Shaping a nanobody against a Dermacoccaceae protein-tyrosine phosphatase

The starting design is a 113-residue nanobody: QVQLVESGGGLVQPGRSLRLSCAASGYRSFIFVMAWYRQAPGKQRELVASIDKRGATNYADSVKGRFTISRDNGKNTVYLQMNSLKPEDTAVYYCNVNGPQYWGQGTQVTVSS

Its target is a protein-tyrosine phosphatase from Dermacoccaceae: MPLMLFVCTGNICRSPFAERYAAHLYQQVGQTGWEFASAGVGALTGSGIDQFMAAELRARGVDDSGFASRQLTPAVMRTADLIVGMETAHRTYVLEEFPAFVRHTFTLVQLAKAVSAADPHEHGADLVSSIGAYRPRLTDDDDVADPYQRGPEVAARTAEHIAELLDRLIPRLLV

The two are predicted to dock like this:
């Protein structure tokens, strides 16, 4: 079963939110066939989702229970068909550490922009296979902000940013 | 090739202080997190403290209030100030970057009367 892997630093704020929200959207469109997961490049393993980000999930009707943070490893990478970093630096790290994944690694913003640039009638598996052709050049302005230890207002803005990107991305790319 | 060089370990009496340092070199990727772990004989390696590039920190409960982690991003160096040392702090201390892929060789800290 193909798998979309979200990557951030700690695997407690951004990538857990993205994982759970993406899975929620995917299930709500009545589709099966994709799994969603996350990992961190410097994770504190075994932690639940950050309290403020968990509250943002619950506010959107998304289950936050049963989550345990984990480290990005070669074994985790081998399970993934698409790798989605929250920042340009996460994508660069993945490419430097796992160069075989160059065609499958994007940032969240990059993917959302690529989907917006693609032919409106392309979707699903055909779009997944072609999406690299629409990949825009990255800048630091394309990063999802890190809300860790910055309070509930920053967490809310970050959650909304991720949710808006996934709202465009998931129905088009995976459905 | 990533190289991590720890220093500052030693033998000290209970209640004293030590400062560990670790310099990272030869890395090709961003250093998102620098951390200190420790391993006592017969035990598993455990997280002591971590610090990310923004300065956000995490500590094991057993060291909160006694240990302070800091980093110098210009030198890619992480420090651990260890105050009020106890015999239970005796372990080999390991430097780490970005989770389990990059470890130092370790430095022995022994706290004994």
């Amino acid at each position: 079963m193909p798998l979309m892997l979200f990557v951030c630093t700690g695997n407690i704020c951004r990538s857990p939110f993205a994982e759970r929200y993406a899975a929620h959207l995917y299930q709500q469109v009545g589709q099966t066939g994709w799994e969603f997961a996350s990992a961190g490049v410097g994770a504190l393993t075994g932690s639940g989702i950050d309290q403020f980000m968990a509250a943002e999930l619950r506010a959107r009707g998304v289950d936050d229970s049963g989550f345990a943070s984990r480290q990005l490893t070669p074994a985790v990478m081998r399970t993934a068909d698409l790798i989605v970093g929250m920042e340009t630096a996460h994508r660069t790290y993945v490419l430097e550490e796992f160069p075989a994944f160059v065609r499958h690694t994007f940032t969240l913003v990059q993917l959302a922009k690529a989907v917006s640039a693609a032919d409106p009638h392309e979707h699903g598996a055909d779009l997944v296979s072609s999406i690299g052709a629409y990949r825009p050049r990255l800048t630091d302005d394309d990063d999802v902000a890190d809300p860790y230890q910055r309070g509930p207002e920053v967490a809310a803005r970050t959650a909304e940013h991720i949710a808006e990107l996934l709202d465009r991305l998931i129905p088009r790319l995976l459905v | 090739q990533v190289q991590l060089v720890e220093s500052g370990g030693g033998l000290v009496q209970p209640g004293r202080s030590l400062r560990l340092s670790c310099a990272a070199s030869g890395y090709r990727s961003f250093i998102f997190v620098m951390a200190w772990y420790r391993q006592a004989p017969g035990k598993q390696r455990e997280l002591v403290a971590s610090i990310d590039k923004r300065g956000a920190t995490n500590y094991a409960d057993s060291v909160k209030g006694r240990f302070t982690i800091s980093r110098d991003n210009g030198k890619n160096t992480v420090y651990l100030q260890m105050n009020s040392l106890k015999p239970e702090d005796t372990a080999v201390y390991y430097c780490n970057v970005n989770g389990p892929q990059y470890w130092g060789q370790g430095t022995q800290v022994t706290v004994s009367s």

CDR1 lies mainly against the target's helical stretch from Ala89 to Glu97, CDR2 meets the target loops carrying Leu44 and Asp146 to Arg150, and CDR3 reaches target Gln71, Tyr93 and Glu97. Every structure and binding verdict here comes from prediction, not measurement. Numbering is sequential along each chain, and residues are the binder's unless marked as the target's. The parent is the best design so far.

1. Problem: Ser29 touches target Tyr93 and hydrogen-bonds to target Glu96 and Glu97. What would you expect S29H to do to binding? Solution: Weaken it greatly, by prediction. No reliable pose emerges, perhaps because an imidazole ring is too bulky beside the helix.

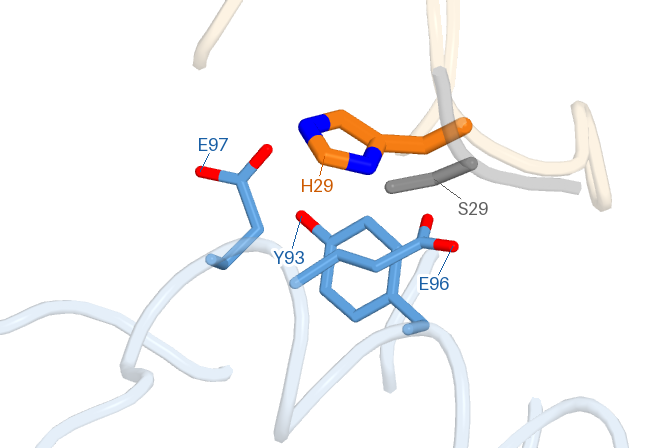
S29H beside target Tyr93, Glu96 and Glu97, with the old side chain gray, the new one orange and target residues blue. These views use one predicted model apiece and draw its polar contacts as dashes; some don't hold up in repeat predictions, and the text doesn't count them.

2. Problem: Phe32 rests against target Val41, Ala89, His90 and Tyr93, Ser50 grazes target Leu44, and Gln101 hydrogen-bonds to target Tyr93. Would F32L+S50Y+Q101L improve on the parent? Solution: Yes, a predicted improvement, and it becomes the parent. Leu32 keeps only target Val41, Leu101 meets target Pro74, and Tyr50 covers target Leu44 while hydrogen-bonding to the target's Gly42 backbone. Tyrosine's longer reach may help, but no mutation is tested alone.

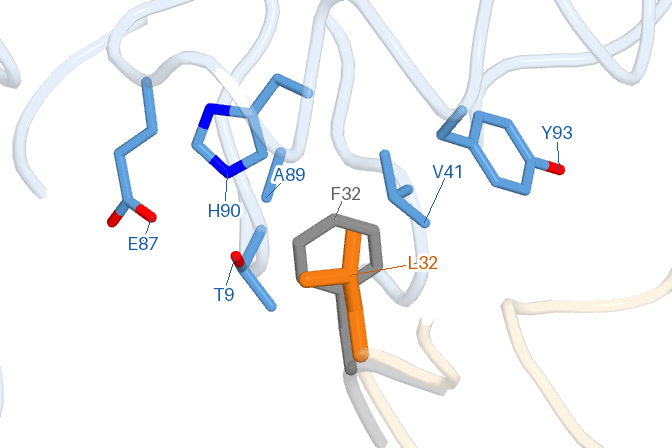
F32L near target Val41, Ala89, His90 and Tyr93.

3. Problem: Tyr27 skims target Tyr93 and Glu97, Gly99 pairs backbones with target Val41, and Tyr102 hydrogen-bonds to target Glu97. Should Y27I+G99A+Y102F be adopted or avoided? Solution: Avoided, as predicted binding drops sharply. The mutant cannot be placed with confidence. Losing glycine's flexibility could upset the backbone pairing, though any of the three may be responsible.

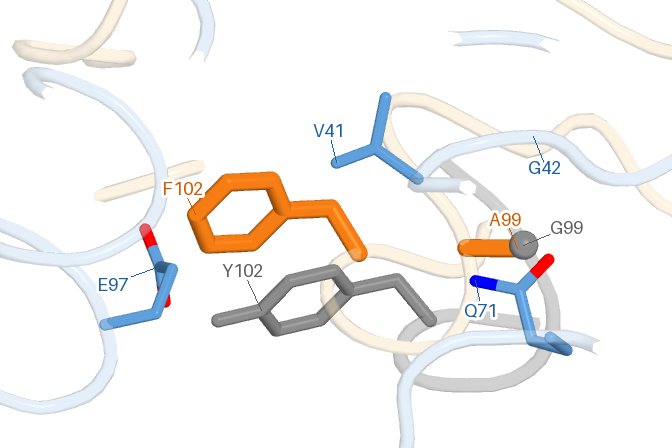
G99A and Y102F with target Val41, Gly42, Gln71 and Glu97.

4. Problem: Val33 sits against target Gly42. In your opinion, does V33I bind more poorly or more strongly than the parent? Solution: More poorly, as modelled. Ile33 keeps that contact and adds target Thr9, so the extra carbon may crowd an already snug spot.

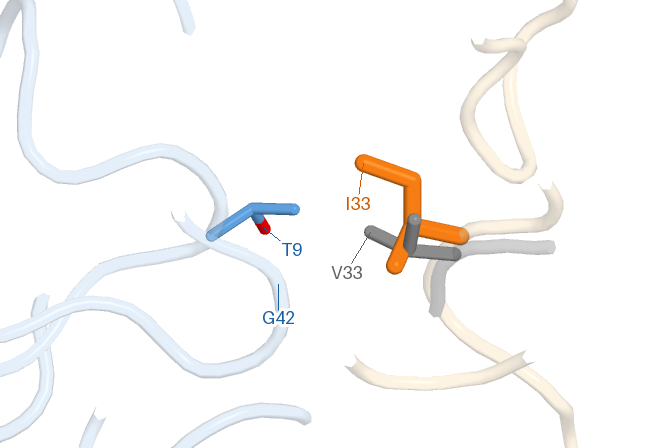
V33I beside target Thr9 and Gly42.

5. Problem: Ala56 leans on target Tyr148. Where does A56N land relative to the parent? Solution: Far below it in the prediction, with no dependable pose. A methyl group probably suits the aromatic ring better than a larger, polar amide.

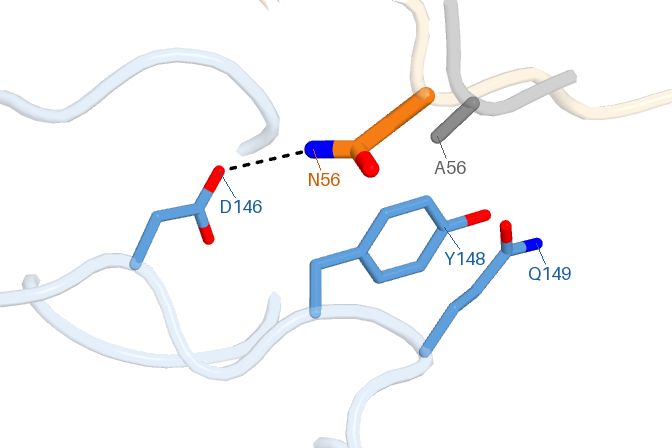
A56N near target Asp146, Tyr148 and Gln149.

6. Problem: Phe30 has no consistent target contact in this parent. Does F30I make the binder stick better? Solution: Yes, predicted binding improves, and the mutation is kept. Ile30 nestles against target Ala89 and Tyr93, and Ser29 regains a hydrogen bond to target Glu97 lost in mutant 2. The compact, branched side chain seems to fit the helix better.

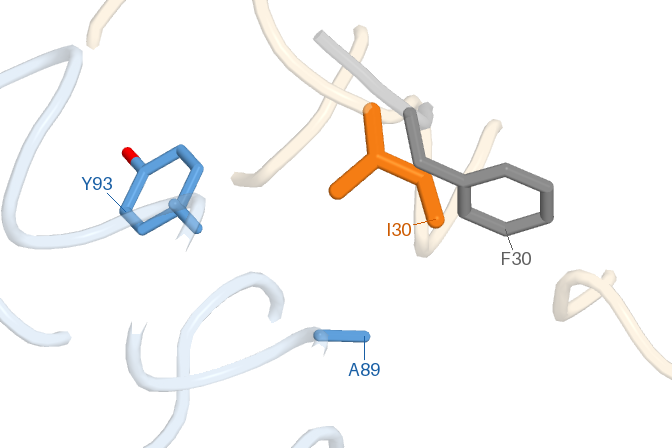
F30I beside target Ala89 and Tyr93.

7. Problem: Val33 still touches target Gly42. What, if anything, should V33H do to binding? Solution: It is predicted to weaken it severely. No convincing complex forms, again suggesting little room where the target's glycine allows a close approach.

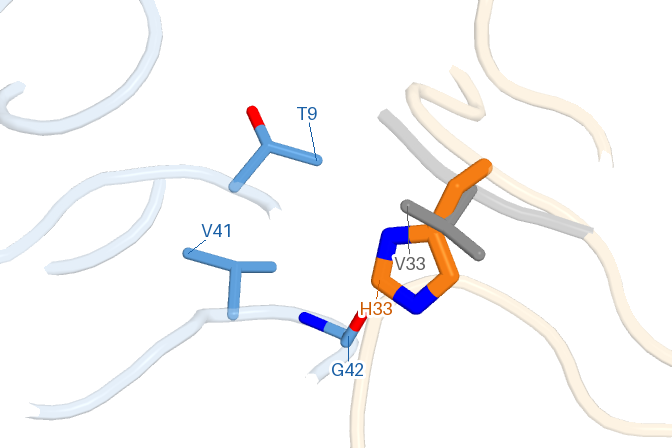
V33H laid onto the parent's pose, near target Thr9, Val41 and Gly42.

8. Problem: Tyr102 lies against target Glu97 and hydrogen-bonds to it. Would switching to Y102N improve our hit? Solution: Yes, a computed improvement, giving a new parent. Asn102 holds no steady contact, but Asn98 gains a backbone hydrogen bond to target Gln71. Removing the ring may let CDR3 settle more favorably.

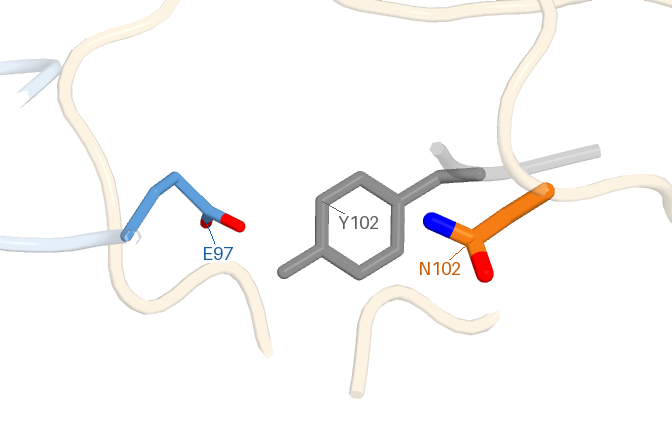
Y102N with target Glu97.

9. Problem: Besides that bond, Asn98 contacts target Val41 and Tyr93. Is N98F one to avoid or to keep? Solution: One to avoid, since modelled binding falls steeply. The pose becomes uncertain, plausibly because a phenyl ring cannot fit between the target's loop and helix.

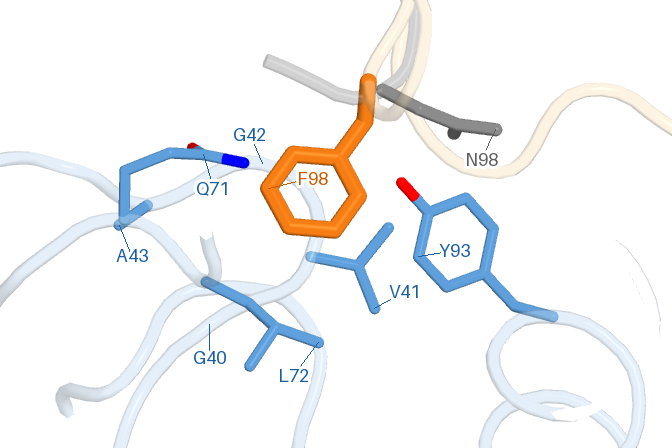
N98F laid onto the parent's pose, near target Val41, Gln71 and Tyr93.

10. Problem: Leu32 now touches target Val41, Ala89 and His90, and Val33 meets target Gly42. Asn58 contacts target Leu44 and hydrogen-bonds to target Tyr148. Would you tell a colleague that L32W+V33M+N58F binds better or worse? Solution: Far worse, by prediction, with no trustworthy pose. All three side chains grow, so crowding is plausible, but their effects cannot be separated.

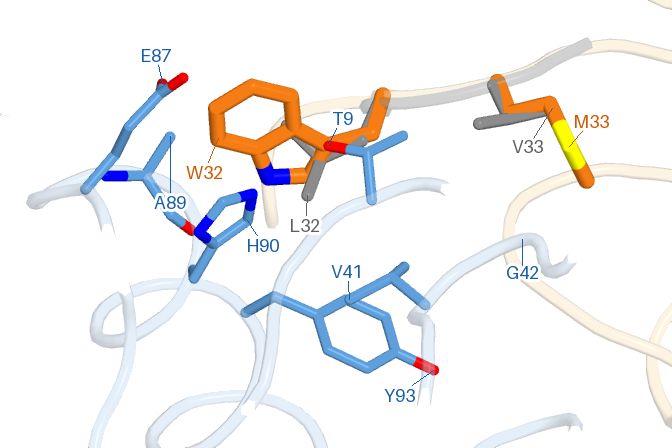
L32W and V33M laid onto the parent's pose, near target Val41, Gly42, Ala89 and His90.

11. Problem: Arg54 makes a salt bridge with target Asp146, hydrogen-bonds to the target backbone at Asp146 and Tyr148, and lies against the like-charged target Arg150. Where does R54Y land? Solution: Far below the parent, as computed. Tyr54 bonds to target Glu87 instead, and Tyr50 loses its bond to target Gly42. A neutral ring probably cannot replace arginine's charge and multiple donors.

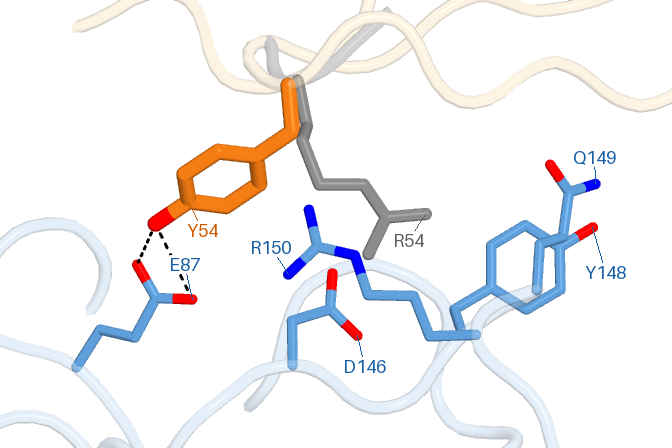
R54Y among target Glu87, Asp146, Tyr148 and Arg150.

12. Problem: Leu32 rests on target Val41, Ala89 and His90. In your view, does L32P tighten binding? Solution: No, predicted binding is much worse, and no clear pose remains. Proline may distort CDR1 while giving up leucine's hydrophobic reach.

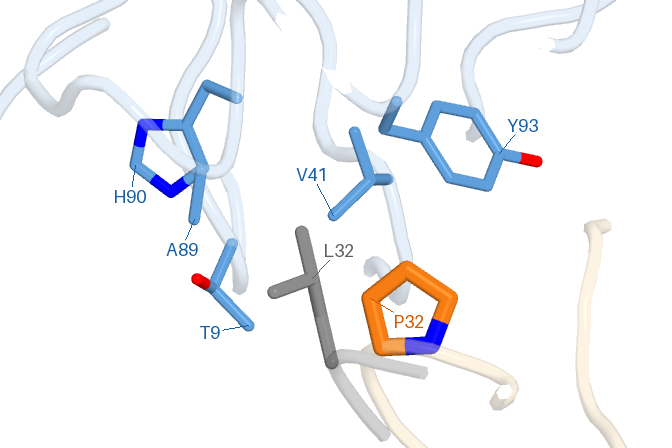
L32P near target Val41, Ala89 and His90.

13. Problem: Arg54 holds the target loop at Asp146 and Tyr148. What would you expect from R54H? Solution: Weaker binding is predicted. Like tyrosine, His54 hydrogen-bonds to target Glu87 instead. Shorter and mostly uncharged, it presumably cannot sustain the salt bridge.

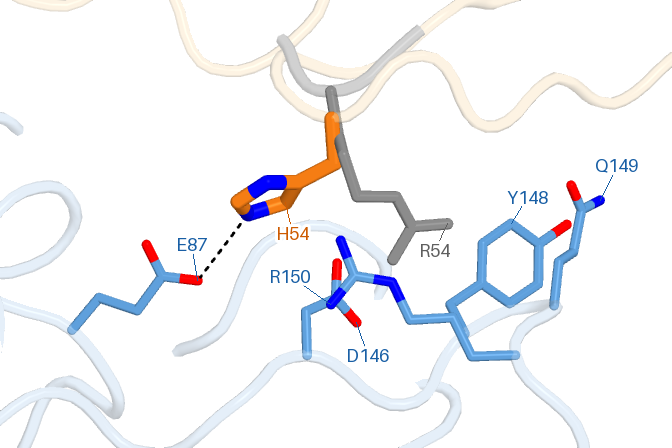
R54H among target Glu87, Asp146, Tyr148 and Arg150.

14. Problem: Ser29 touches target Tyr93 and hydrogen-bonds to target Glu97. Would S29A be a step forward? Solution: It is a lateral change in the prediction, so the parent stays. Ala29 retains only target Tyr93, suggesting that smallness matters more here than the hydroxyl.

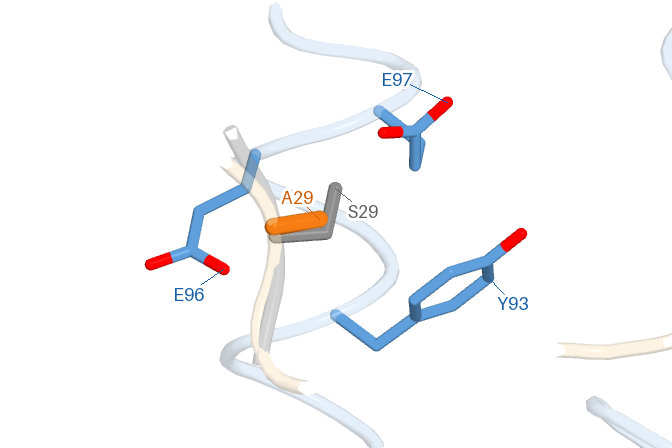
S29A beside target Tyr93, Glu96 and Glu97.

15. Problem: Arg28 just brushes target Glu96. Should R28K be taken up or passed over? Solution: Passed over, as predicted binding drops. Lys28 brushes the same residue, Ser29 gains a backbone hydrogen bond to target Glu96, and Tyr50 loses its bond to target Gly42. The local contacts do not explain the decline.

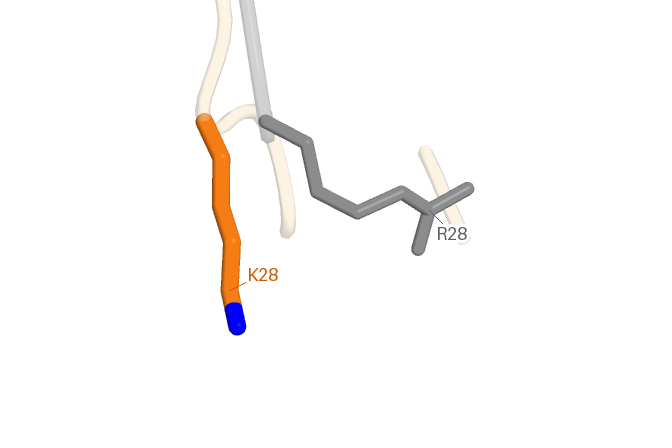
R28K, with no target residue close enough to draw.

16. Problem: Ser29 contacts target Tyr93 and Glu97, Ala56 meets target Tyr148, and Pro100 meets target Gln71. Does S29Y+A56H+P100N bind more strongly or more poorly? Solution: Much more poorly, as modelled. Tyr29 shifts to target Glu96, His56 keeps target Tyr148, and Asn100 loses steady contact. Arg54 gains a salt bridge to target Glu87, but it and Tyr50 each lose a bond to the target backbone. Together the mutations may displace the binder.

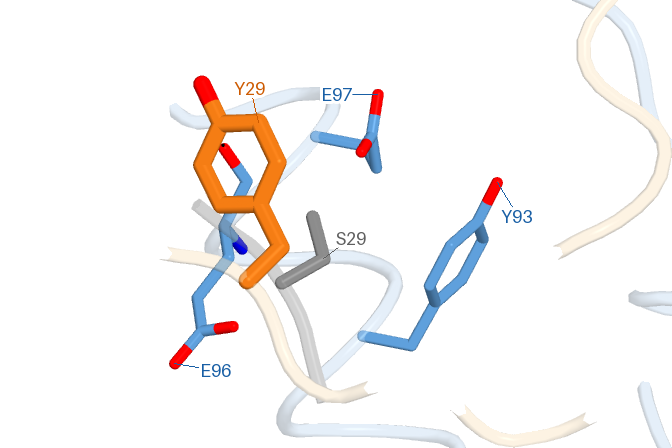
S29Y beside target Tyr93, Glu96 and Glu97.

17. Problem: Ile30 now contacts target Ala89, Thr92 and Tyr93, and its backbone hydrogen-bonds to target Glu96. Where does I30F land? Solution: Far below the parent, by prediction. Phe30 keeps only target Thr92. Gly99 regains its pairing with target Val41, but Ser29 and Tyr50 lose hydrogen bonds. This reversal supports the idea that isoleucine fits the helix better than a flat ring.

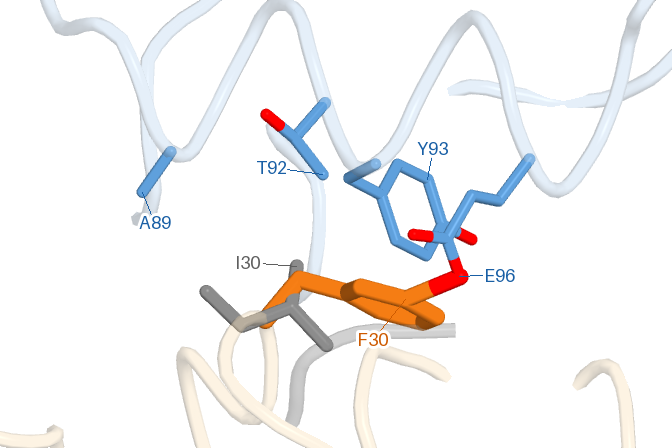
I30F beside target Ala89, Thr92, Tyr93 and Glu96.

The best design is mutant 8, carrying F30I+F32L+S50Y+Q101L+Y102N. It has a confidently modelled interface and is predicted to bind far better than the start.

Its sequence is: QVQLVESGGGLVQPGRSLRLSCAASGYRSIILVMAWYRQAPGKQRELVAYIDKRGATNYADSVKGRFTISRDNGKNTVYLQMNSLKPEDTAVYYCNVNGPLNWGQGTQVTVSS

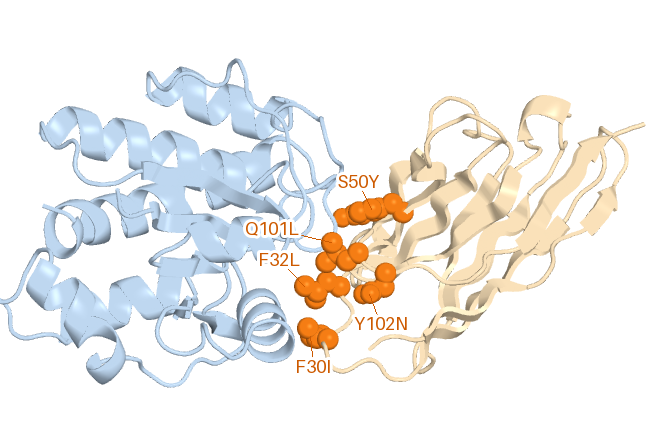
The final complex, with the target pale blue, the binder pale orange and side chains that differ from the start as orange spheres.

What does this target want from a binder? Along its helix, the predictions favor a small residue at binder position 29, isoleucine at 30 and a hydrophobic residue such as leucine at 32. Against its loops, they favor compact Val33, Ala56 and Asn98, with Arg54 pairing with target Asp146. Tyr50 bonds to the target backbone, although its benefit is seen only together with Leu32 and Leu101. Asparagine is preferred to tyrosine at 102, and arginine to lysine at 28, despite little direct contact. The predictions disfavor aromatic rings at 29, 30 and 98, larger residues at 33 and 56, proline at 32, and losing the arginine at 54.